# Design review: a minibinder for a Nocardia cyriacigeorgica DUF5642 domain-containing protein

Target sequence: MPGYQPVAVPNRSAAYDVPAGWRVAPEGNVGGFGQPPEAVVGTGLATDGVDYCPGSTRTVAFLTGSDTTDPAKAATDTGTKAATIAYTGSRDVKPGAAQPLTSADGSQQGMLVETTGRLDSAKPGCAAQFSVYTYAVPARTGTIVLVLAADTGVPDAVDPATAKRILSSIRPLKR

Starting binder, 72 residues: AAFITFMDRLKEFKEEFSNPDELGFTKEQADKLFESFLLHAKVAKTEDNPKLNKKFDKAFVIFEKQYKEFKQ

Structure prediction before any mutation:
């Protein structure tokens, strides 16, 4: 895809695409949000806007899993959890309705949820709102969930169309 | 988003365990960091990528030793 680069996620036998200017972590690096028991973590890490605001990365994507087999529930639960953990002190956290989405290559049938929220007392240059997108597709056991957490209302924020393009690019990893 | 990597977690753990009393680092904080490390290792490992699993096992041995020494 022009202007995009692949993110290989071997531990989940998957790949997805992000814009070429994003930072892609080495394969197998683990990251995410929070600490046990309140954590959402995964692999296939990609970021944009690292340290654009103290303590915040503007946009983060990674692939995680869920024991939940229903993709709509997996996307909703993962999205809500990620939003509350990644955005400490968030208000009005609201998952939208789960929407069916076929992946760009047609190989995956999944459910997409956008979870929105707000932050009080944002520092100058930092976001006062966010969108966490979760795209869940069936796996051999449970589901895999591609997470994209985006600070919004700031320069260079990812727009919804770009977020959907990233999420729908998920596909099986080819050797 | 308040994003952090496993390598950043490992660095934090090494720094806190070096000066636990001076920084106010507590046993509860050590337990949370250790559980975070276990979660990251579990998430990263698969039957499909033994080379990646070996990298995490090596890092885990070092981290577990430091954690056990702190807990004593």

The site centers on target strand residues Gly31 to Phe33 and Val41 to Thr43, with neighboring loops. The binder's N-terminal segment forms backbone hydrogen bonds to target Thr57, Ala86, Gly32 and Val30, while its second helix lies against Val30, Pro36 and Val41. All structures and changes in binding here are computed, not measured. Each round mutates the best design so far, called the parent.

## 1. L39N and H40W

Predicted affinity after L39N and H40W stands far above that of the starting design. In helix 2, His40 touches target Val30, whereas Trp40 lies against Gln35 and Pro36 and hydrogen-bonds to Gln35. Asn39 keeps the leucine's contact with target Pro36 and trades Val41 for Pro37.

The binder shifts, bringing its Phe6 onto target Val41 and loosening the contacts of its Arg9 and Glu35. A broad indole plausibly suits this proline-rich loop, but neither mutation is tested alone. Both carry forward.

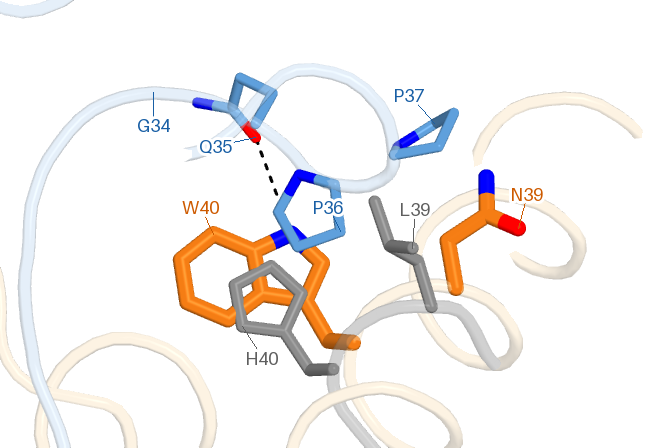
H40W and L39N near target Gln35, Pro36 and Pro37, with the old binder laid onto the new pose, old side chains gray, new ones orange and target residues blue. Only one of the repeated predictions is pictured each time, with dashes for its possible hydrogen bonds; a bond that most other predictions lack is treated as absent in the text.

## 2. E47F

The predicted effect of E47F on binding is favorable. In the loop after helix 2, Glu47 hydrogen-bonds to target Asn11, forms a salt bridge with Arg12 and touches Val30. Phe47 gives up the polar bonds and covers Val30, Val41, Gly42 and Thr43. Burying this largely nonpolar patch appears to be worth more than the charge pair. E47F is kept.

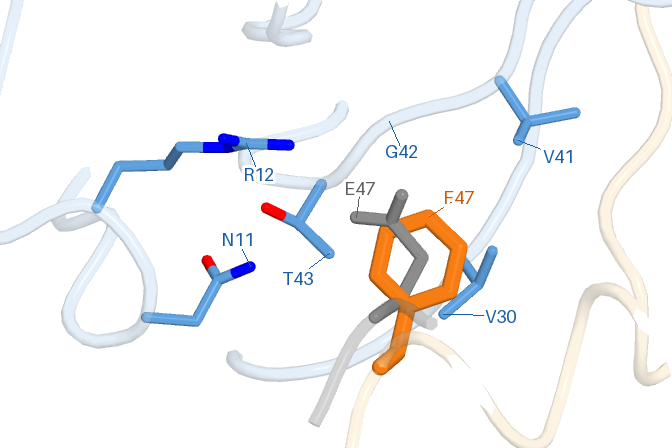
E47F among target Asn11, Arg12, Val30, Val41, Gly42 and Thr43.

## 3. T5E, T46E and Q66K

Together, T5E, T46E and Q66K are computed to be neutral for binding. Thr5, in the N-terminal segment, only grazes the target, while Glu5 forms a salt bridge with Arg23, hydrogen-bonds to Asn29 and rests on Leu45. Binder positions 46 and 66 make no lasting contact before or after. The cost of stripping water from the carboxylate may offset its new bonds. The parent stays.

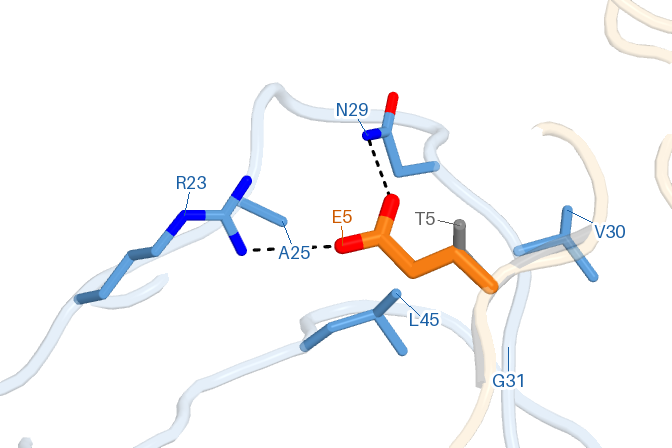
T5E near target Arg23, Asn29 and Leu45.

## 4. R9Q, S36N and F47W

For predicted binding, R9Q, S36N and F47W are very harmful. Trp47 covers the same target residues as Phe47, Gln9 in helix 1 gains a hydrogen bond to target Gln35, and position 36 still only brushes Gln35. Other contacts rearrange: binder Phe6 leaves target Val41, and binder Asn49 loses its bond to Gly28. The larger ring may displace its neighbors, though the cause is not isolated. All three are dropped.

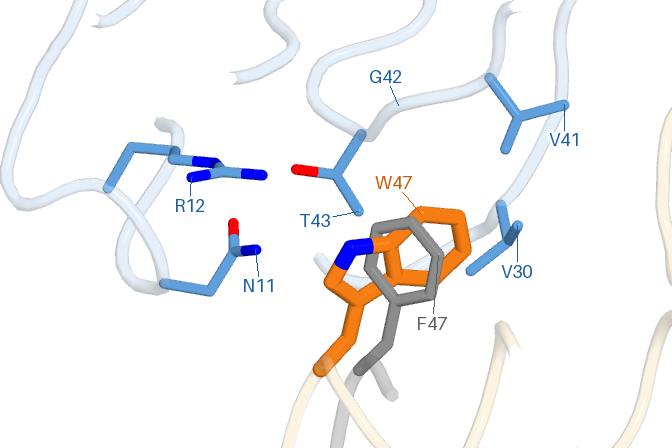
F47W beside target Val30, Val41, Gly42 and Thr43.

## 5. T5E

With T5E alone, the binder is predicted to hold the target about as tightly as the parent does. Glu5 again replaces the threonine's glancing contacts with links to target Arg23, Asn29 and Leu45. An added salt bridge evidently need not improve a design. The parent is unchanged.

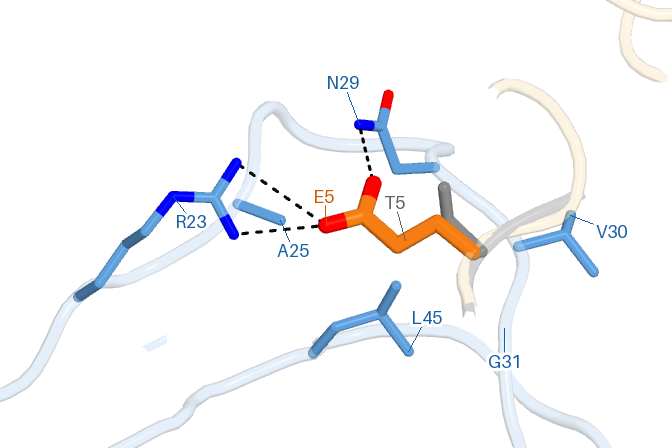
T5E with target Arg23, Asn29 and Leu45.

## 6. T5E, M7E and P20L

Modelled binding improves after T5E, M7E and P20L. Glu5 gains the contacts with target Asn29 and Leu45, this time without the salt bridge. Positions 7 and 20, in helix 1, have no stable target partner in either form. Binder Val43 picks up target Val41, but it also does so in round 3 without benefit.

Since T5E alone is neutral, the helix mutations or the combination probably matter, in a way the contacts do not explain. All three enter the parent.

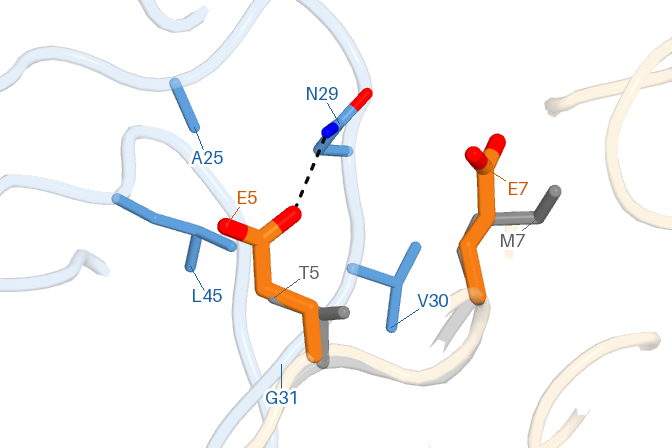
T5E and M7E with target Asn29, Val30 and Leu45.

## 7. F3L and F6D

Predicted affinity after F3L and F6D falls far below the parent's. Binder Phe3 fills a site formed by target Gly31, Gly32, Phe33, Leu45, Thr47 and Val60, of which Leu3 reaches only Gly32, Leu45 and Val60. At the start of helix 1, Asp6 keeps the backbone bond to target Val30 but loses Val41. An underfilled site and a charge beside valines could both contribute. Neither mutation is kept.

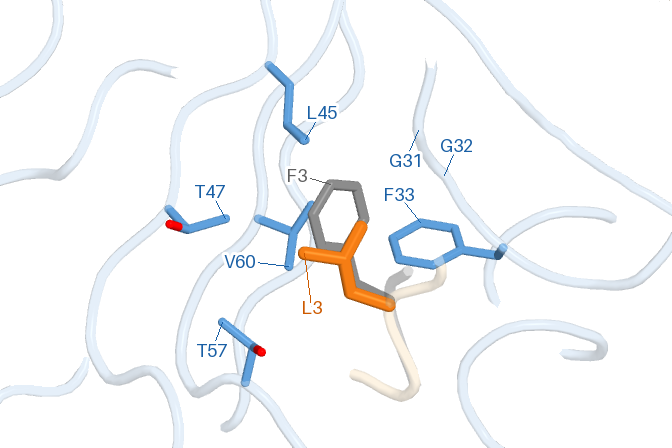
F3L among target Gly32, Phe33, Leu45, Thr47 and Val60.

## 8. A1G, E5F and N39E

The computed effect of A1G, E5F and N39E is strongly detrimental. Gly1 retains the backbone bond to target Thr57 but loses the alanine's contacts with Phe33 and Tyr87 and its bonds to Ser56 and Asp151. Binder Ala2 also releases target Ala86. Phe5 lies against target Ala25, Asn29 and Leu45, and Glu39 still meets both prolines. A looser N-terminus, lacking the methyl group, is a plausible but unisolated cause. The parent stays.

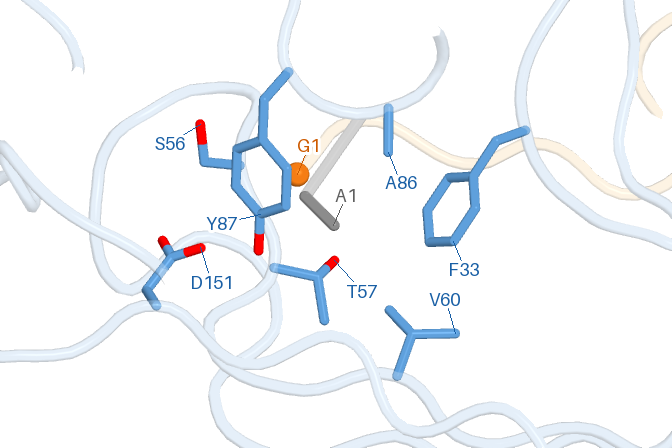
A1G near target Phe33, Ser56, Thr57, Tyr87 and Asp151.

## 9. F47R

F47R is predicted to be highly unfavorable for binding. Where Phe47 covers target Val30, Val41, Gly42 and Thr43, Arg47 finds no lasting partner. This single mutation supports the inference from round 2 that the patch prefers a hydrophobic side chain to a charged one. Phe47 is retained.

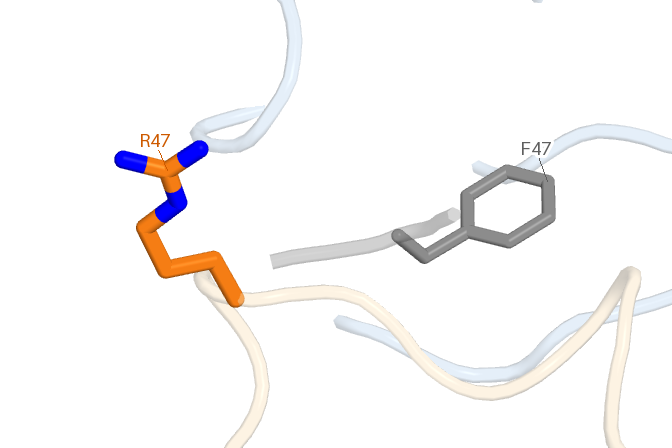
F47R with the old binder laid onto the new pose and no target residue near enough to draw.

## 10. A2M

For modelled binding, A2M is inconsequential. Both residues hydrogen-bond to target Ala86 from backbone to backbone, and the longer side chain adds no contact, which probably explains the tie. Ala2 stays.

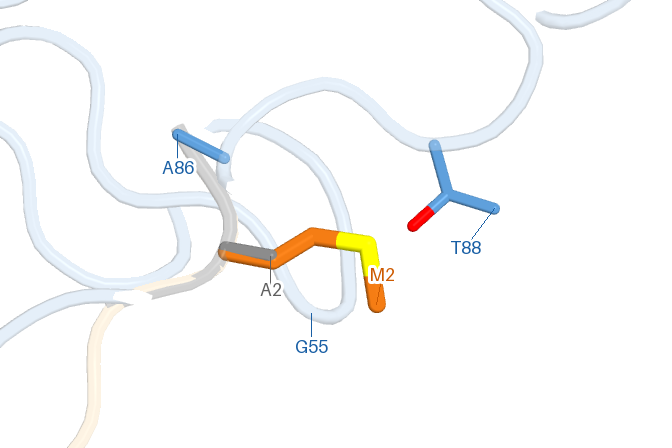
A2M near target Gly55, Ala86 and Thr88.

## 11. N49F

With N49F, the design is expected to bind much like the parent. Binder loop residue Asn49 hydrogen-bonds to the backbone of target Gly28, while Phe49 instead touches Asn11, Gly28, Val30 and Thr43. The wider contact may simply repay the lost bond. The mutation is not adopted.

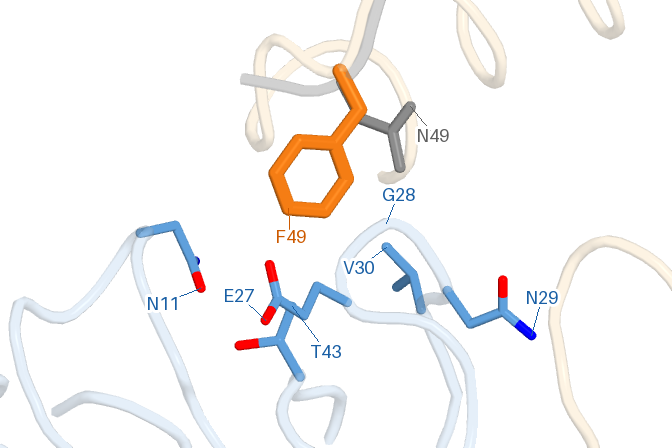
N49F beside target Asn11, Gly28, Val30 and Thr43.

## 12. P50K and Q66K

Predicted binding remains comparable after P50K and Q66K. Both positions lie in helix 3, and neither the old residues nor the lysines engage the target consistently. The parent stands.

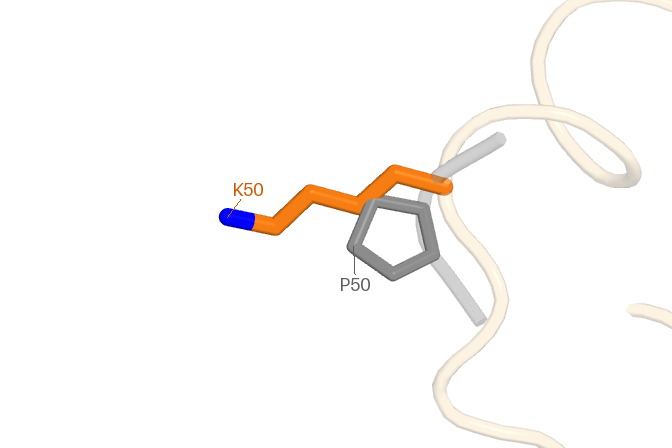
P50K, with no target residue close enough to show.

## 13. E7N

Computed affinity after E7N stands level with the parent's. Glu7 has no regular target partner, and Asn7 only skims target Asn29. Binder Val43 loses target Val41 at no apparent cost. The gain in round 6 therefore seems not to require a negative charge here. Glu7 remains.

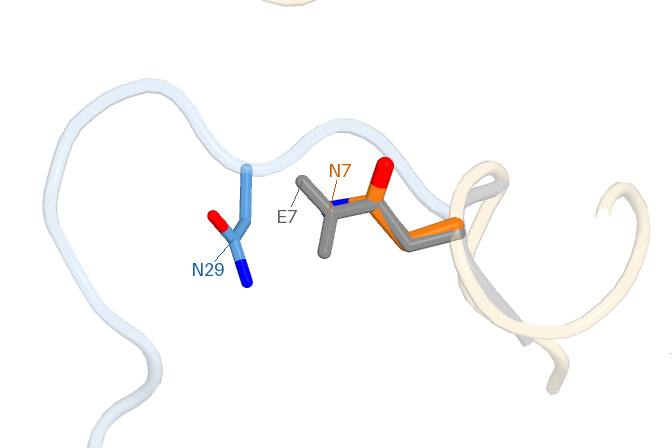
E7N near target Asn29.

## 14. A1S, F6Y and F47L

The predicted effect of A1S, F6Y and F47L is detrimental. Ser1 keeps the alanine's contacts and adds a hydrogen bond to the backbone of target Thr57. Tyr6 keeps the partners of Phe6, while Leu47 loses target Thr43 and gains a backbone bond to Asn11. Binder Asn39 also loses target Pro37, and Trp40 its bond to Gln35. The weaker hold of helix 2 may matter, but no single mutation can be blamed. None is kept.

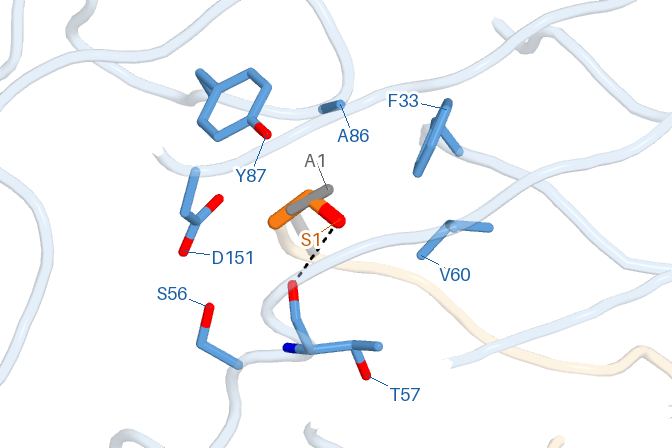
A1S near target Phe33, Ser56, Thr57, Tyr87 and Asp151.

## 15. F3N, F6Y and N49E

The set F3N, F6Y and N49E is modelled as very unfavorable for binding. Asn3 hydrogen-bonds to target Thr57 but keeps only Phe33 and Val60 of the ring's partners. Tyr6 again preserves its contacts, and Glu49 touches target Gly28 without the former hydrogen bond. Helix 2 loses contacts much as in round 14, which shares F6Y. A small polar residue in the Phe3 site probably adds to the damage. The parent stays.

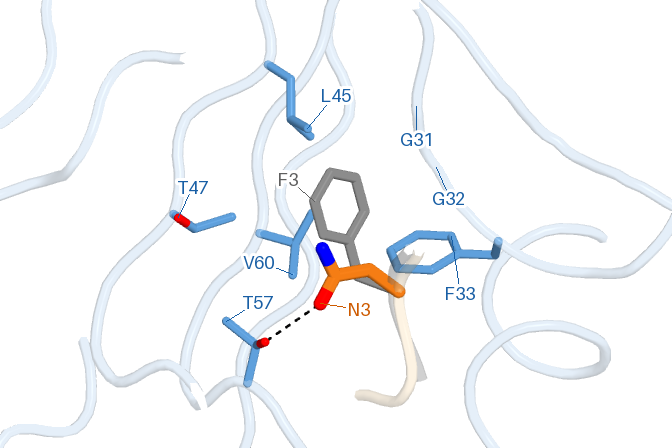
F3N among target Phe33, Leu45, Thr57 and Val60.

## 16. F6V, R9I and L52M

For predicted binding, F6V, R9I and L52M are harmful. Val6 holds target Val30 but no longer reaches Val41. Ile9 loses the arginine's faint contact with target Gln35, and Met52 in helix 3 meets Val30 as the leucine does. The shorter reach at position 6 is a likely contributor, consistent with round 7, though neither round isolates it. The set is dropped.

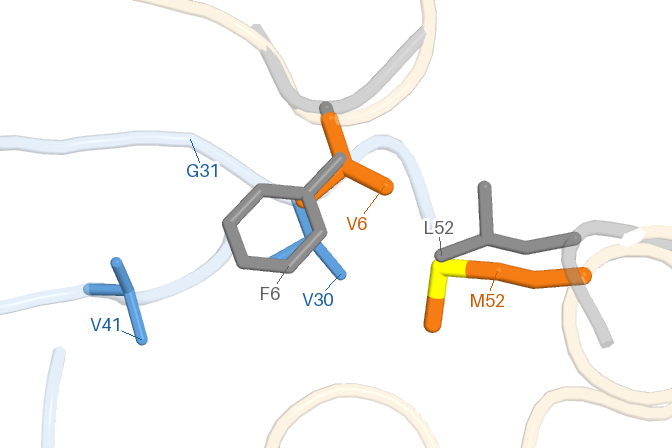
F6V and L52M around target Val30, Gly31 and Val41.

## 17. F47M

With F47M, the design is predicted to bind about as well as the parent. Met47 keeps target Val30 and Val41, gives up Gly42 and Thr43, and adds a backbone bond to Asn11. Hydrophobic cover of the valines thus appears not to need an aromatic ring. Phe47 stays in the parent.

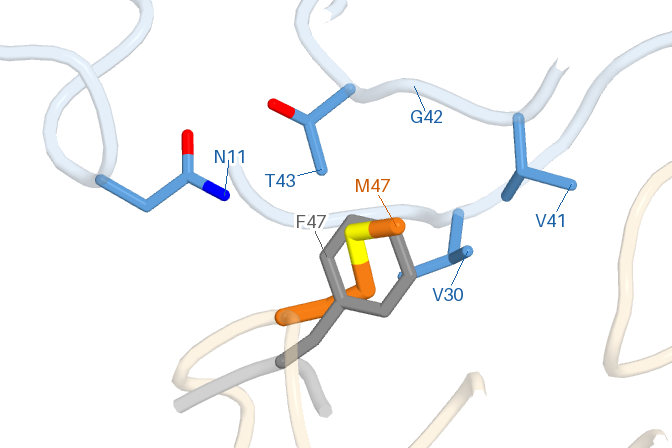
F47M beside target Asn11, Val30 and Val41.

## 18. F3I and E5N

Computed binding deteriorates after F3I and E5N. Ile3 reaches only target Phe33 and Val60, and Asn5 merely brushes the glutamate's partners, Asn29 and Leu45. Binder Ile4 gains contacts along target Gly32 to Gly34, but Ala2 loses target Ala86 and Trp40 loses Gln35. A branched aliphatic residue seems a poor substitute for the flat ring, although E5N may contribute. Neither is kept.

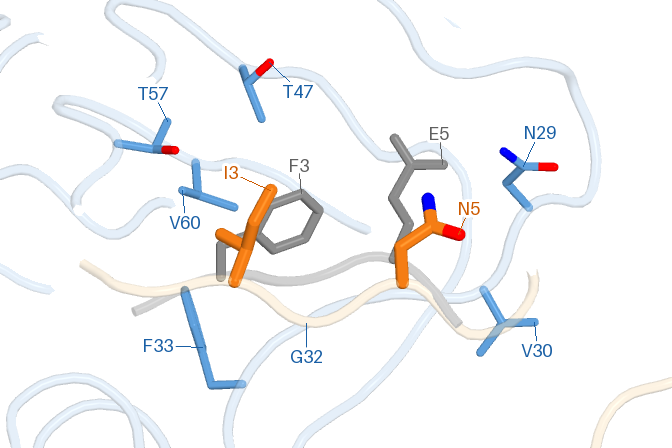
F3I and E5N with target Asn29, Gly32, Phe33 and Val60.

## The resulting design

The best design overall comes from round 6 and carries T5E, M7E, P20L, L39N, H40W and E47F. It is predicted to bind far better than the start, and its interface is modelled with confidence.

Final sequence: AAFIEFEDRLKEFKEEFSNLDELGFTKEQADKLFESFLNWAKVAKTFDNPKLNKKFDKAFVIFEKQYKEFKQ

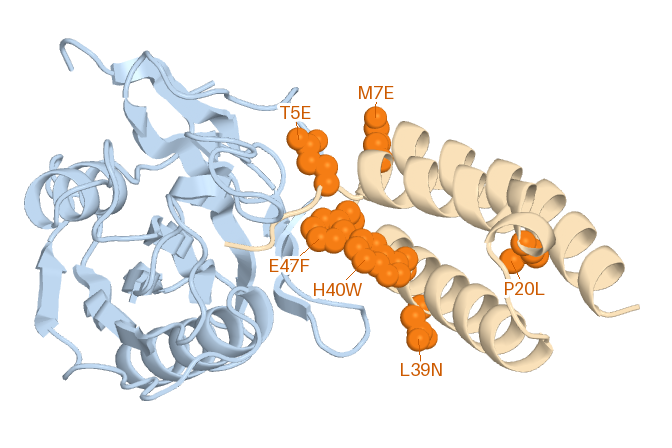
The final complex, with the target pale blue, the binder pale orange and side chains that differ from the start as orange spheres.

## What this target wants from a binder

The predictions favor an N-terminal segment held by backbone hydrogen bonds, with Ala1 against target Phe33 and Tyr87, Phe3 filling the site around Leu45 and Val60, and Phe6 spanning Val30 and Val41. In helix 2, they favor Asn39 and Trp40 together on the target's Gln35 to Pro37 loop. The clearest evidence concerns binder position 47, where phenylalanine or methionine covers the target's valines and both charged residues tried fare worse than phenylalanine.

They argue against glycine at binder position 1 and smaller or more polar residues at 3 and 6, and suggest caution with tryptophan or leucine at 47, although all of these are tested only in combinations. A salt bridge from position 5, more bulk at 2 or 49, and lysines at 50 and 66 bring no predicted gain. Glu5, Glu7 and Leu20 are favored as a set, for reasons the contacts leave open.